# Mutating a nanobody against a TIGR02450 family Trp-rich protein

The target is a small TIGR02450 family Trp-rich protein from Pseudomonadota. The binding site combines strands bearing aromatic and aliphatic side chains, a charged helical stretch and several largely polar loops.

Target sequence: MRRLNPAKLLLSKWTAVAPQHKEKHFIVTRLIADPDDEAVIVEVELEAVHSRRSWVLPWRELTNAEVWKQGWC

Starting nanobody (VHH): QLQLVESGGGLVQAGGSLRLSCTASGRSSVMGWFRQGPGKEREFVARIFWIDGDTYYADSVKGRFTISRDNAKNTLYLQMNSLKSEDTAVYYCAASLFSFPDSEGAYGSWGKGTRVTVSS

Predicted complex (target, then binder):
Amino acid sequence: MRRLNPAKLLLSKWTAVAPQHKEKHFIVTRLIADPDDEAVIVEVELEAVHSRRSWVLPWRELTNAEVWKQGWC
Amino acid sequence: QLQLVESGGGLVQAGGSLRLSCTASGRSSVMGWFRQGPGKEREFVARIFWIDGDTYYADSVKGRFTISRDNAKNTLYLQMNSLKSEDTAVYYCAASLFSFPDSEGAYGSWGKGTRVTVSS
């Protein structure tokens, strides 16, 4: 698994290894903090580049290289 | 897309237990269970994040069902306890990249389902 700093994920680019809904390339548009502790990032919002739809994901799921590649590949 | 194969369905008496399994051909961020009862729309049951491990359950099953996974075997489980006649349904395994836990449309890969019948 790759190591990530969630505070540095904003505007990072990602590729889904197995795309769904014809959405392969994503960019992190927002960091989502724990409502009980704003210093702790728990989720990110990803925007699909092609469709411009936004999705939410716990940031730790991006550490799985079998599912997510860093960058637009 | 991922191939998902469910197993473990069958006939069980009310109050009983059953464990469903779903073997996946690869990894996803979210895996979950949906069900479709006779004459009803397919409804969300439970989901789990593969790395994070956070779970979420539909209110109708909370406290009775437990979702889990075995990362080494690419296998998702649903332990169903205290079964009721209203739990009778075809249960589907599903996978998604994202966290819309009760949105059928967010799930991009689906199994063919396994039938669970709860007799009174």

All structures and outcomes here are model predictions, and none comes from an experiment. Residues are numbered sequentially along each chain, with no antibody scheme. Each candidate makes one binder mutation in the reference, meaning the best design so far, and is compared with it.

## 1. S96K

Predicted affinity falls with S96K. The binder's Ser96 hydrogen-bonds to target Gln20, whereas the lysine variant cannot be placed reliably on the target. A long, charged side chain may be hard to fit here.

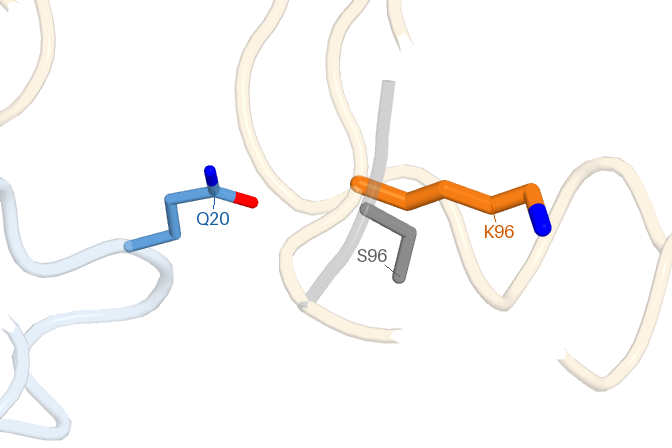
S96K beside target Gln20, with the old side chain in gray, the new one in orange and the target in blue. The close-ups each come from a single predicted structure, whose polar contacts are dashed; some don't hold up in repeat predictions, and the text doesn't count them.

## 2. S96T

S96T also ranks lower than the starting design. Threonine keeps a hydroxyl that could in principle reach target Gln20, but the modelled complex is uncertain. Its extra methyl group may crowd the position or restrict the backbone.

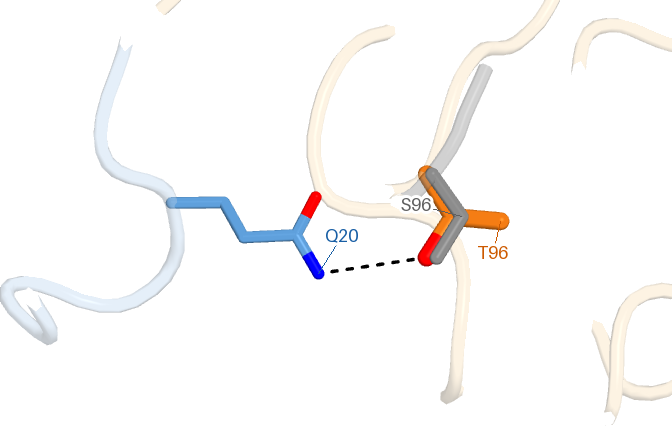
S96T shown with target Gln20.

## 3. G105N

G105N leaves predicted affinity about the same and is not kept. The backbone hydrogen bond from Gly105 to target His21 gives way to glancing contacts with His21 and Trp55, suggesting that this bond is not essential.

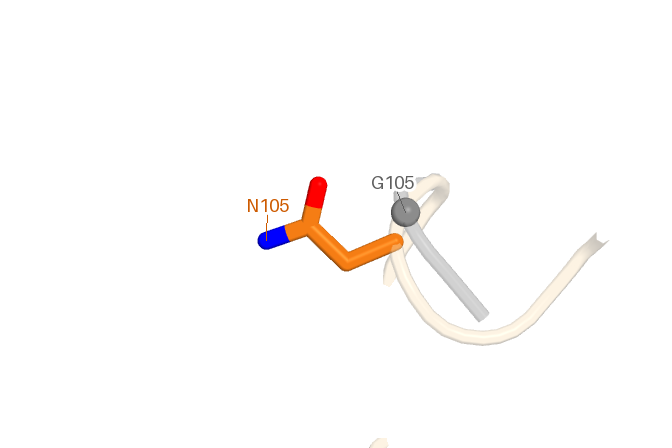
G105N, with no target residue near enough to draw.

## 4. W50M

W50M ranks about level with the reference, so Trp50 stays. Its backbone hydrogen bond to target Glu61 becomes a faint contact, and binder Ser99 loses its backbone pairing with target Val56. The large indole ring seems to add little that methionine cannot supply.

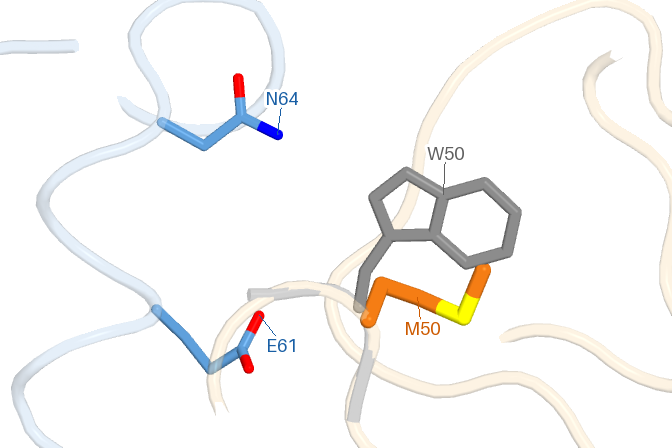
W50M with target Glu61 and Asn64.

## 5. F98E

The F98E candidate is predicted to bind far more weakly. Phe98 sits against a hydrophobic patch formed by target Phe26, Leu46, Trp55 and Trp68. No dependable arrangement emerges for glutamate, which probably suffers both from losing the ring and from bringing a charge onto a nonpolar surface.

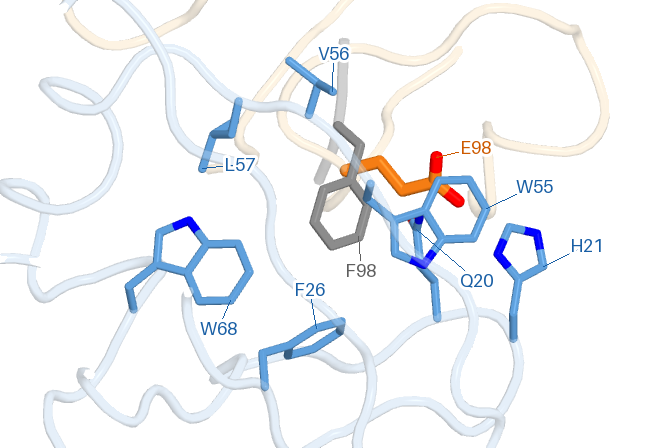
F98E laid onto the reference's pose, with target residues including Phe26, Trp55, Leu57 and Trp68.

## 6. S96G

With S96G, predicted affinity rises sharply, and this candidate becomes the reference. Gly96 gives up the hydrogen bond to target Gln20 and only grazes that residue. Elsewhere, binder Phe49 gains packing against target Leu57, while binder Ser99 loses its backbone pairing with target Val56.

These contacts hardly explain so large a gain. Since lysine and threonine both rank below serine, a reasonable inference is that the binder loop needs room here, or a backbone shape that glycine adopts more easily.

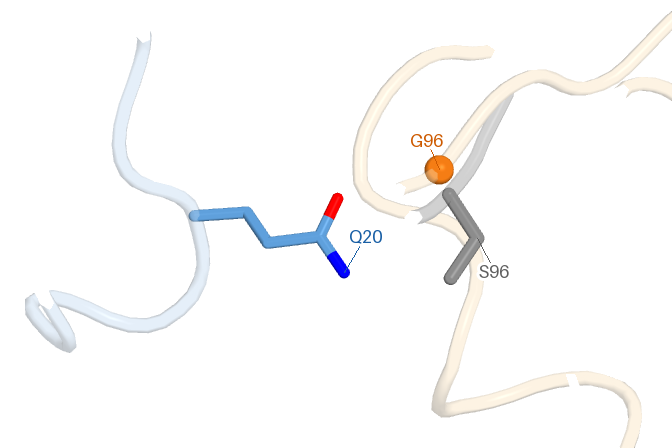
S96G next to target Gln20.

## 7. F98W

F98W ranks far lower than the new reference. There, Phe98 nestles among target Phe26, Leu46, Trp55, Leu57 and Trp68, but with tryptophan the binding geometry is unresolved. Together with the glutamate result, this suggests that the patch needs a nonpolar group of a particular size and shape.

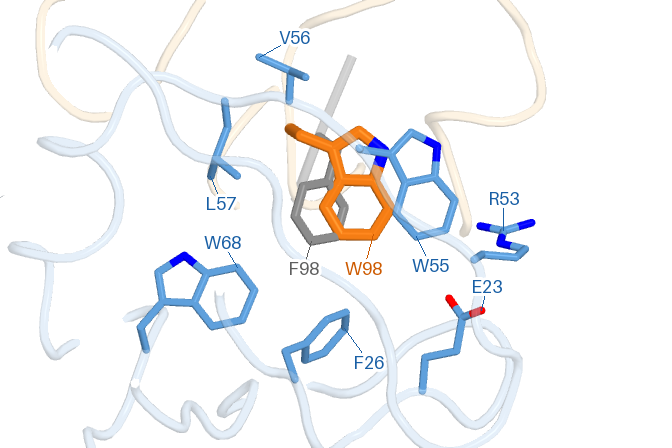
F98W among target residues including Phe26, Trp55, Leu57 and Trp68.

## 8. F49N

Predicted affinity falls steeply with F49N. Phe49 lies against target Leu57, Pro58 and Glu61, where a strand leads into the helix. The variant's placement is too uncertain to read contacts from, but a small polar amide is probably a poor substitute for that broad nonpolar face.

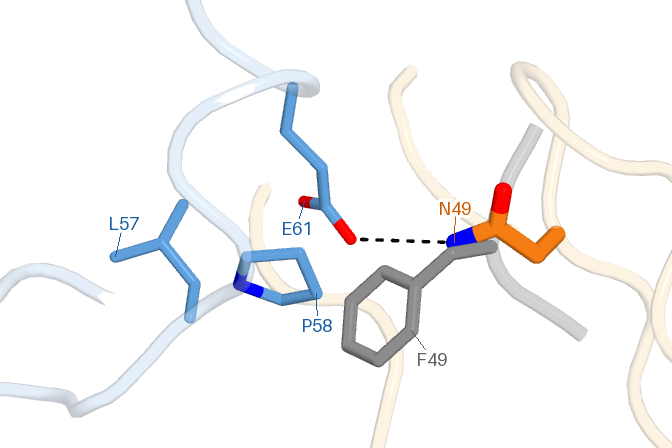
F49N with target Leu57, Pro58 and Glu61.

## 9. L97H

The nanobody carrying L97H is predicted to bind much worse. Leu97 rests against target Gln20 and Trp68 and makes a backbone hydrogen bond to Gln20. Histidine yields no trustworthy complex, perhaps because its flat, polar ring fits poorly where leucine meets the tryptophan.

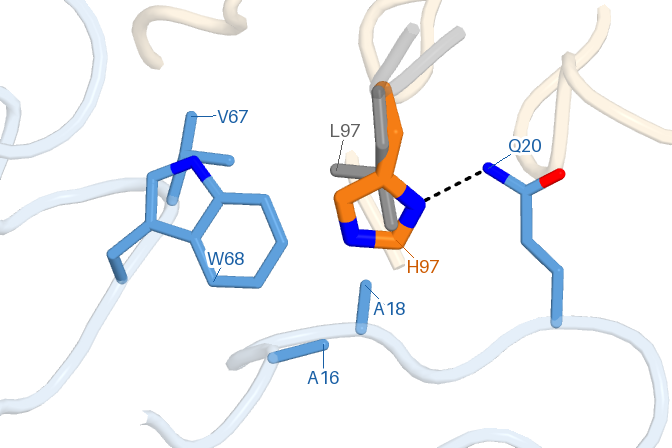
L97H with target Ala16, Ala18, Gln20, Val67 and Trp68.

## 10. A106N

A106N makes little difference to predicted affinity and is not carried forward. Alanine and asparagine both form a backbone hydrogen bond to target Gln20, and the added amide finds no new partner.

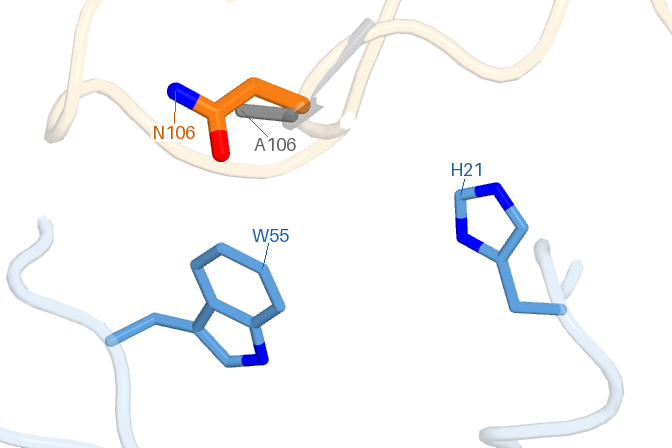
A106N near target His21 and Trp55.

## 11. G105D

G105D is predicted to bind about as well as the reference, which stays in place. Asp105 keeps the backbone hydrogen bond to target His21 and adds a salt bridge to target Arg53, while binder Phe100 gains contact with target Val56.

However, binder Phe49 loses its packing against target Leu57, and binder Leu97 loses its backbone bond to target Gln20. The changes may cancel, or the salt bridge may barely repay the cost of taking its charges out of water.

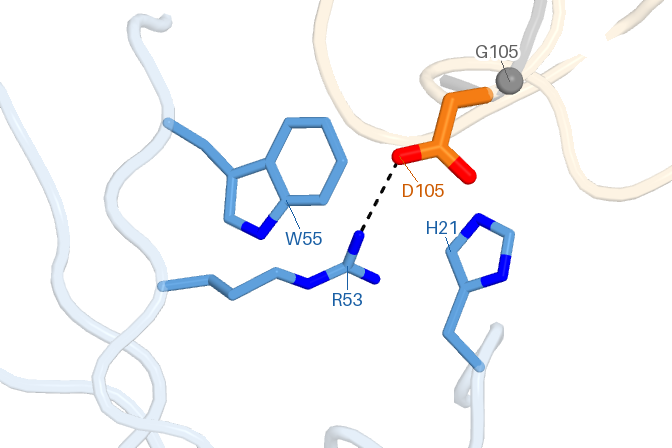
G105D with target His21, Arg53 and Trp55.

## 12. I51L

I51L ranks far lower. Ile51 touches target Met1, Arg60, Glu61 and Asn64 and makes a backbone hydrogen bond to Glu61, whereas leucine retains only the packing against Arg60 and Glu61.

Its binder neighbours change too: Phe49 loses its packing against target Leu57 and Glu61, and Trp50 trades its backbone bond to Glu61 for contact with Asn64. As the two isomers are the same size, isoleucine's branch next to the backbone may be what seats this segment against the helix.

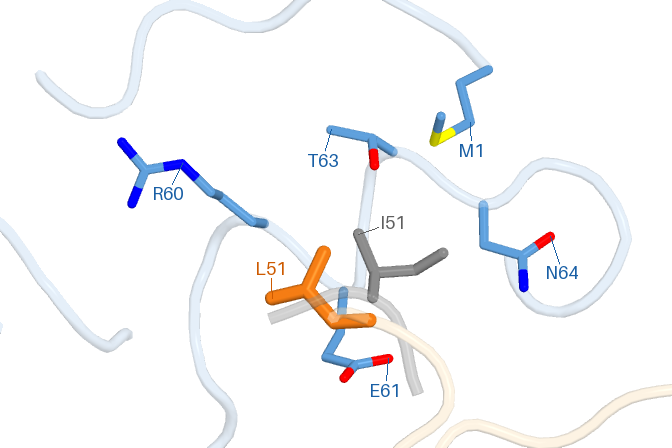
I51L with target Met1, Arg60, Glu61, Thr63 and Asn64.

## 13. F100K

F100K is predicted to bind more tightly and joins S96G in the reference. Before the mutation, Phe100 only brushes target Trp55, whereas Lys100 packs against it. Lysine's flexible chain can lie along an indole ring and its charge can interact favorably with the ring's face, either of which might explain the gain.

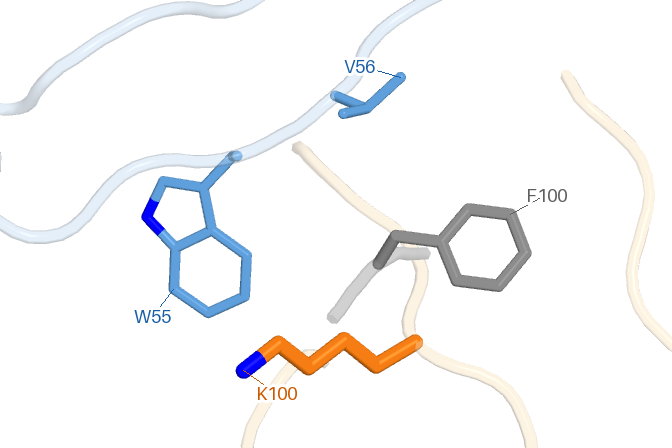
F100K beside target Trp55 and Val56.

## 14. G96W

A large fall in predicted affinity follows G96W. Gly96 makes only slight contact with target Gln20, and the tryptophan variant has no well-defined bound position. The result fits the idea that this spot has little tolerance for a side chain.

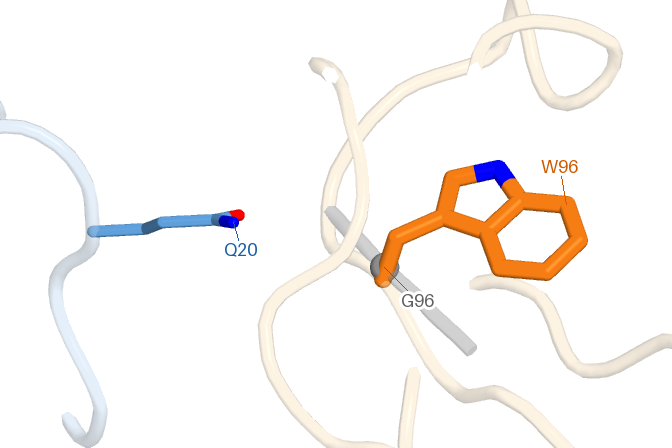
G96W alongside target Gln20.

## 15. A106G

A106G ranks higher and is carried forward with S96G+F100K. The backbone hydrogen bond to target Gln20 is present before and after, so the contacts do not explain the gain. Because the larger asparagine is neutral in an earlier reference, backbone freedom seems a likelier cause than relief of crowding.

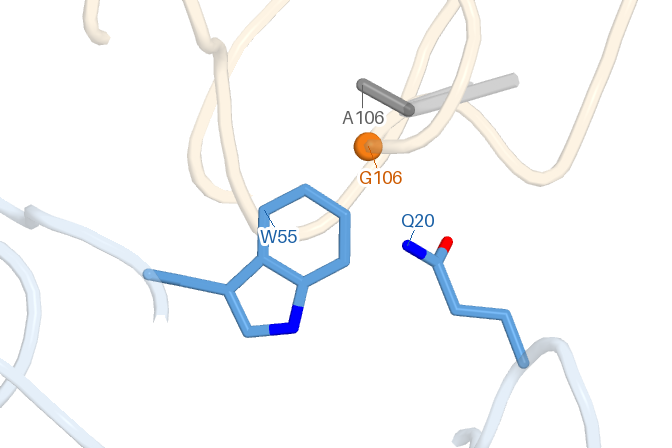
A106G with target Gln20 and Trp55.

## 16. F49L

With F49L, the nanobody is predicted to bind far more weakly. Phe49 covers target Leu57, Pro58 and Glu61, but leucine scarcely reaches Glu61. Binder Ile51 also loses its packing against target Met1 and Asn64, as does binder Asp52 against target Pro58.

Binder Trp50 gains contact with target Asn64, and binder Leu97 gains a backbone bond to target Gln20, apparently without compensating. Since asparagine also ranks far lower, position 49 seems to need the ring's reach and flat shape.

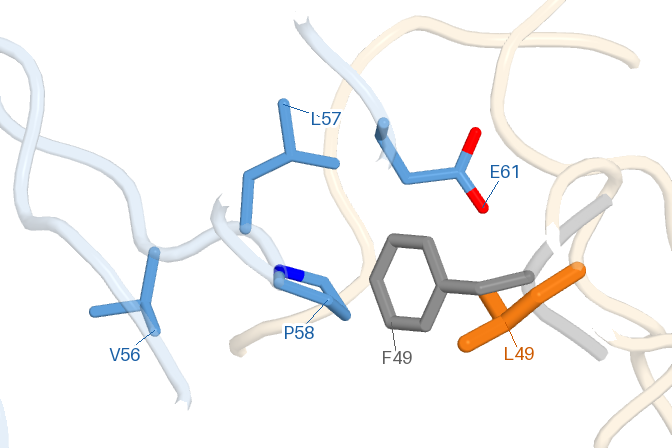
F49L with target Val56, Leu57, Pro58 and Glu61.

## The best design and what the target wants

The top-ranked design is S96G+F100K+A106G. It is predicted to bind far better than the start, and its interface is modelled with confidence.

Its sequence: QLQLVESGGGLVQAGGSLRLSCTASGRSSVMGWFRQGPGKEREFVARIFWIDGDTYYADSVKGRFTISRDNAKNTLYLQMNSLKSEDTAVYYCAAGLFSKPDSEGGYGSWGKGTRVTVSS

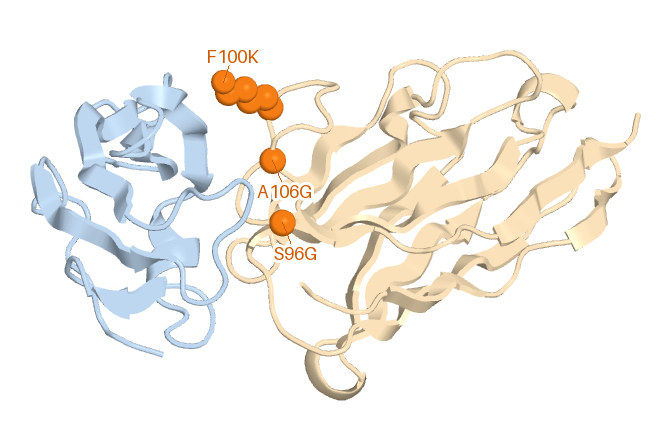
The whole final complex, with the target in pale blue, the binder in pale orange and S96G+F100K+A106G as orange spheres.

The predictions favor closely fitting hydrophobic side chains in two areas. Binder Phe98 occupies the patch around target Phe26, Trp55, Leu57 and Trp68, with binder Leu97 alongside on Gln20 and Trp68. Binder Phe49 and the beta-branched Ile51 cover the target's stretch from Leu57 to Asn64. Every replacement tried at these four positions ranks far lower, even the conservative ones.

Near target Gln20, the predictions favor glycine at binder positions 96 and 106. At 100 they prefer lysine to phenylalanine, and in the final model it lies against target Trp55 and hydrogen-bonds to the backbone of target Ser54. Binder Arg27 and Asp52 form salt bridges with target Glu66 and Arg60 respectively, though no candidate tests their importance. Positions 50 and 105 tolerate the mutations tried.

For predicted affinity, avoid bulk at 96, charge or a larger ring at 98, a polar ring at 97, loss of the ring at 49 and shifted branching at 51. An extra hydrogen bond or salt bridge does not by itself make a design rank higher.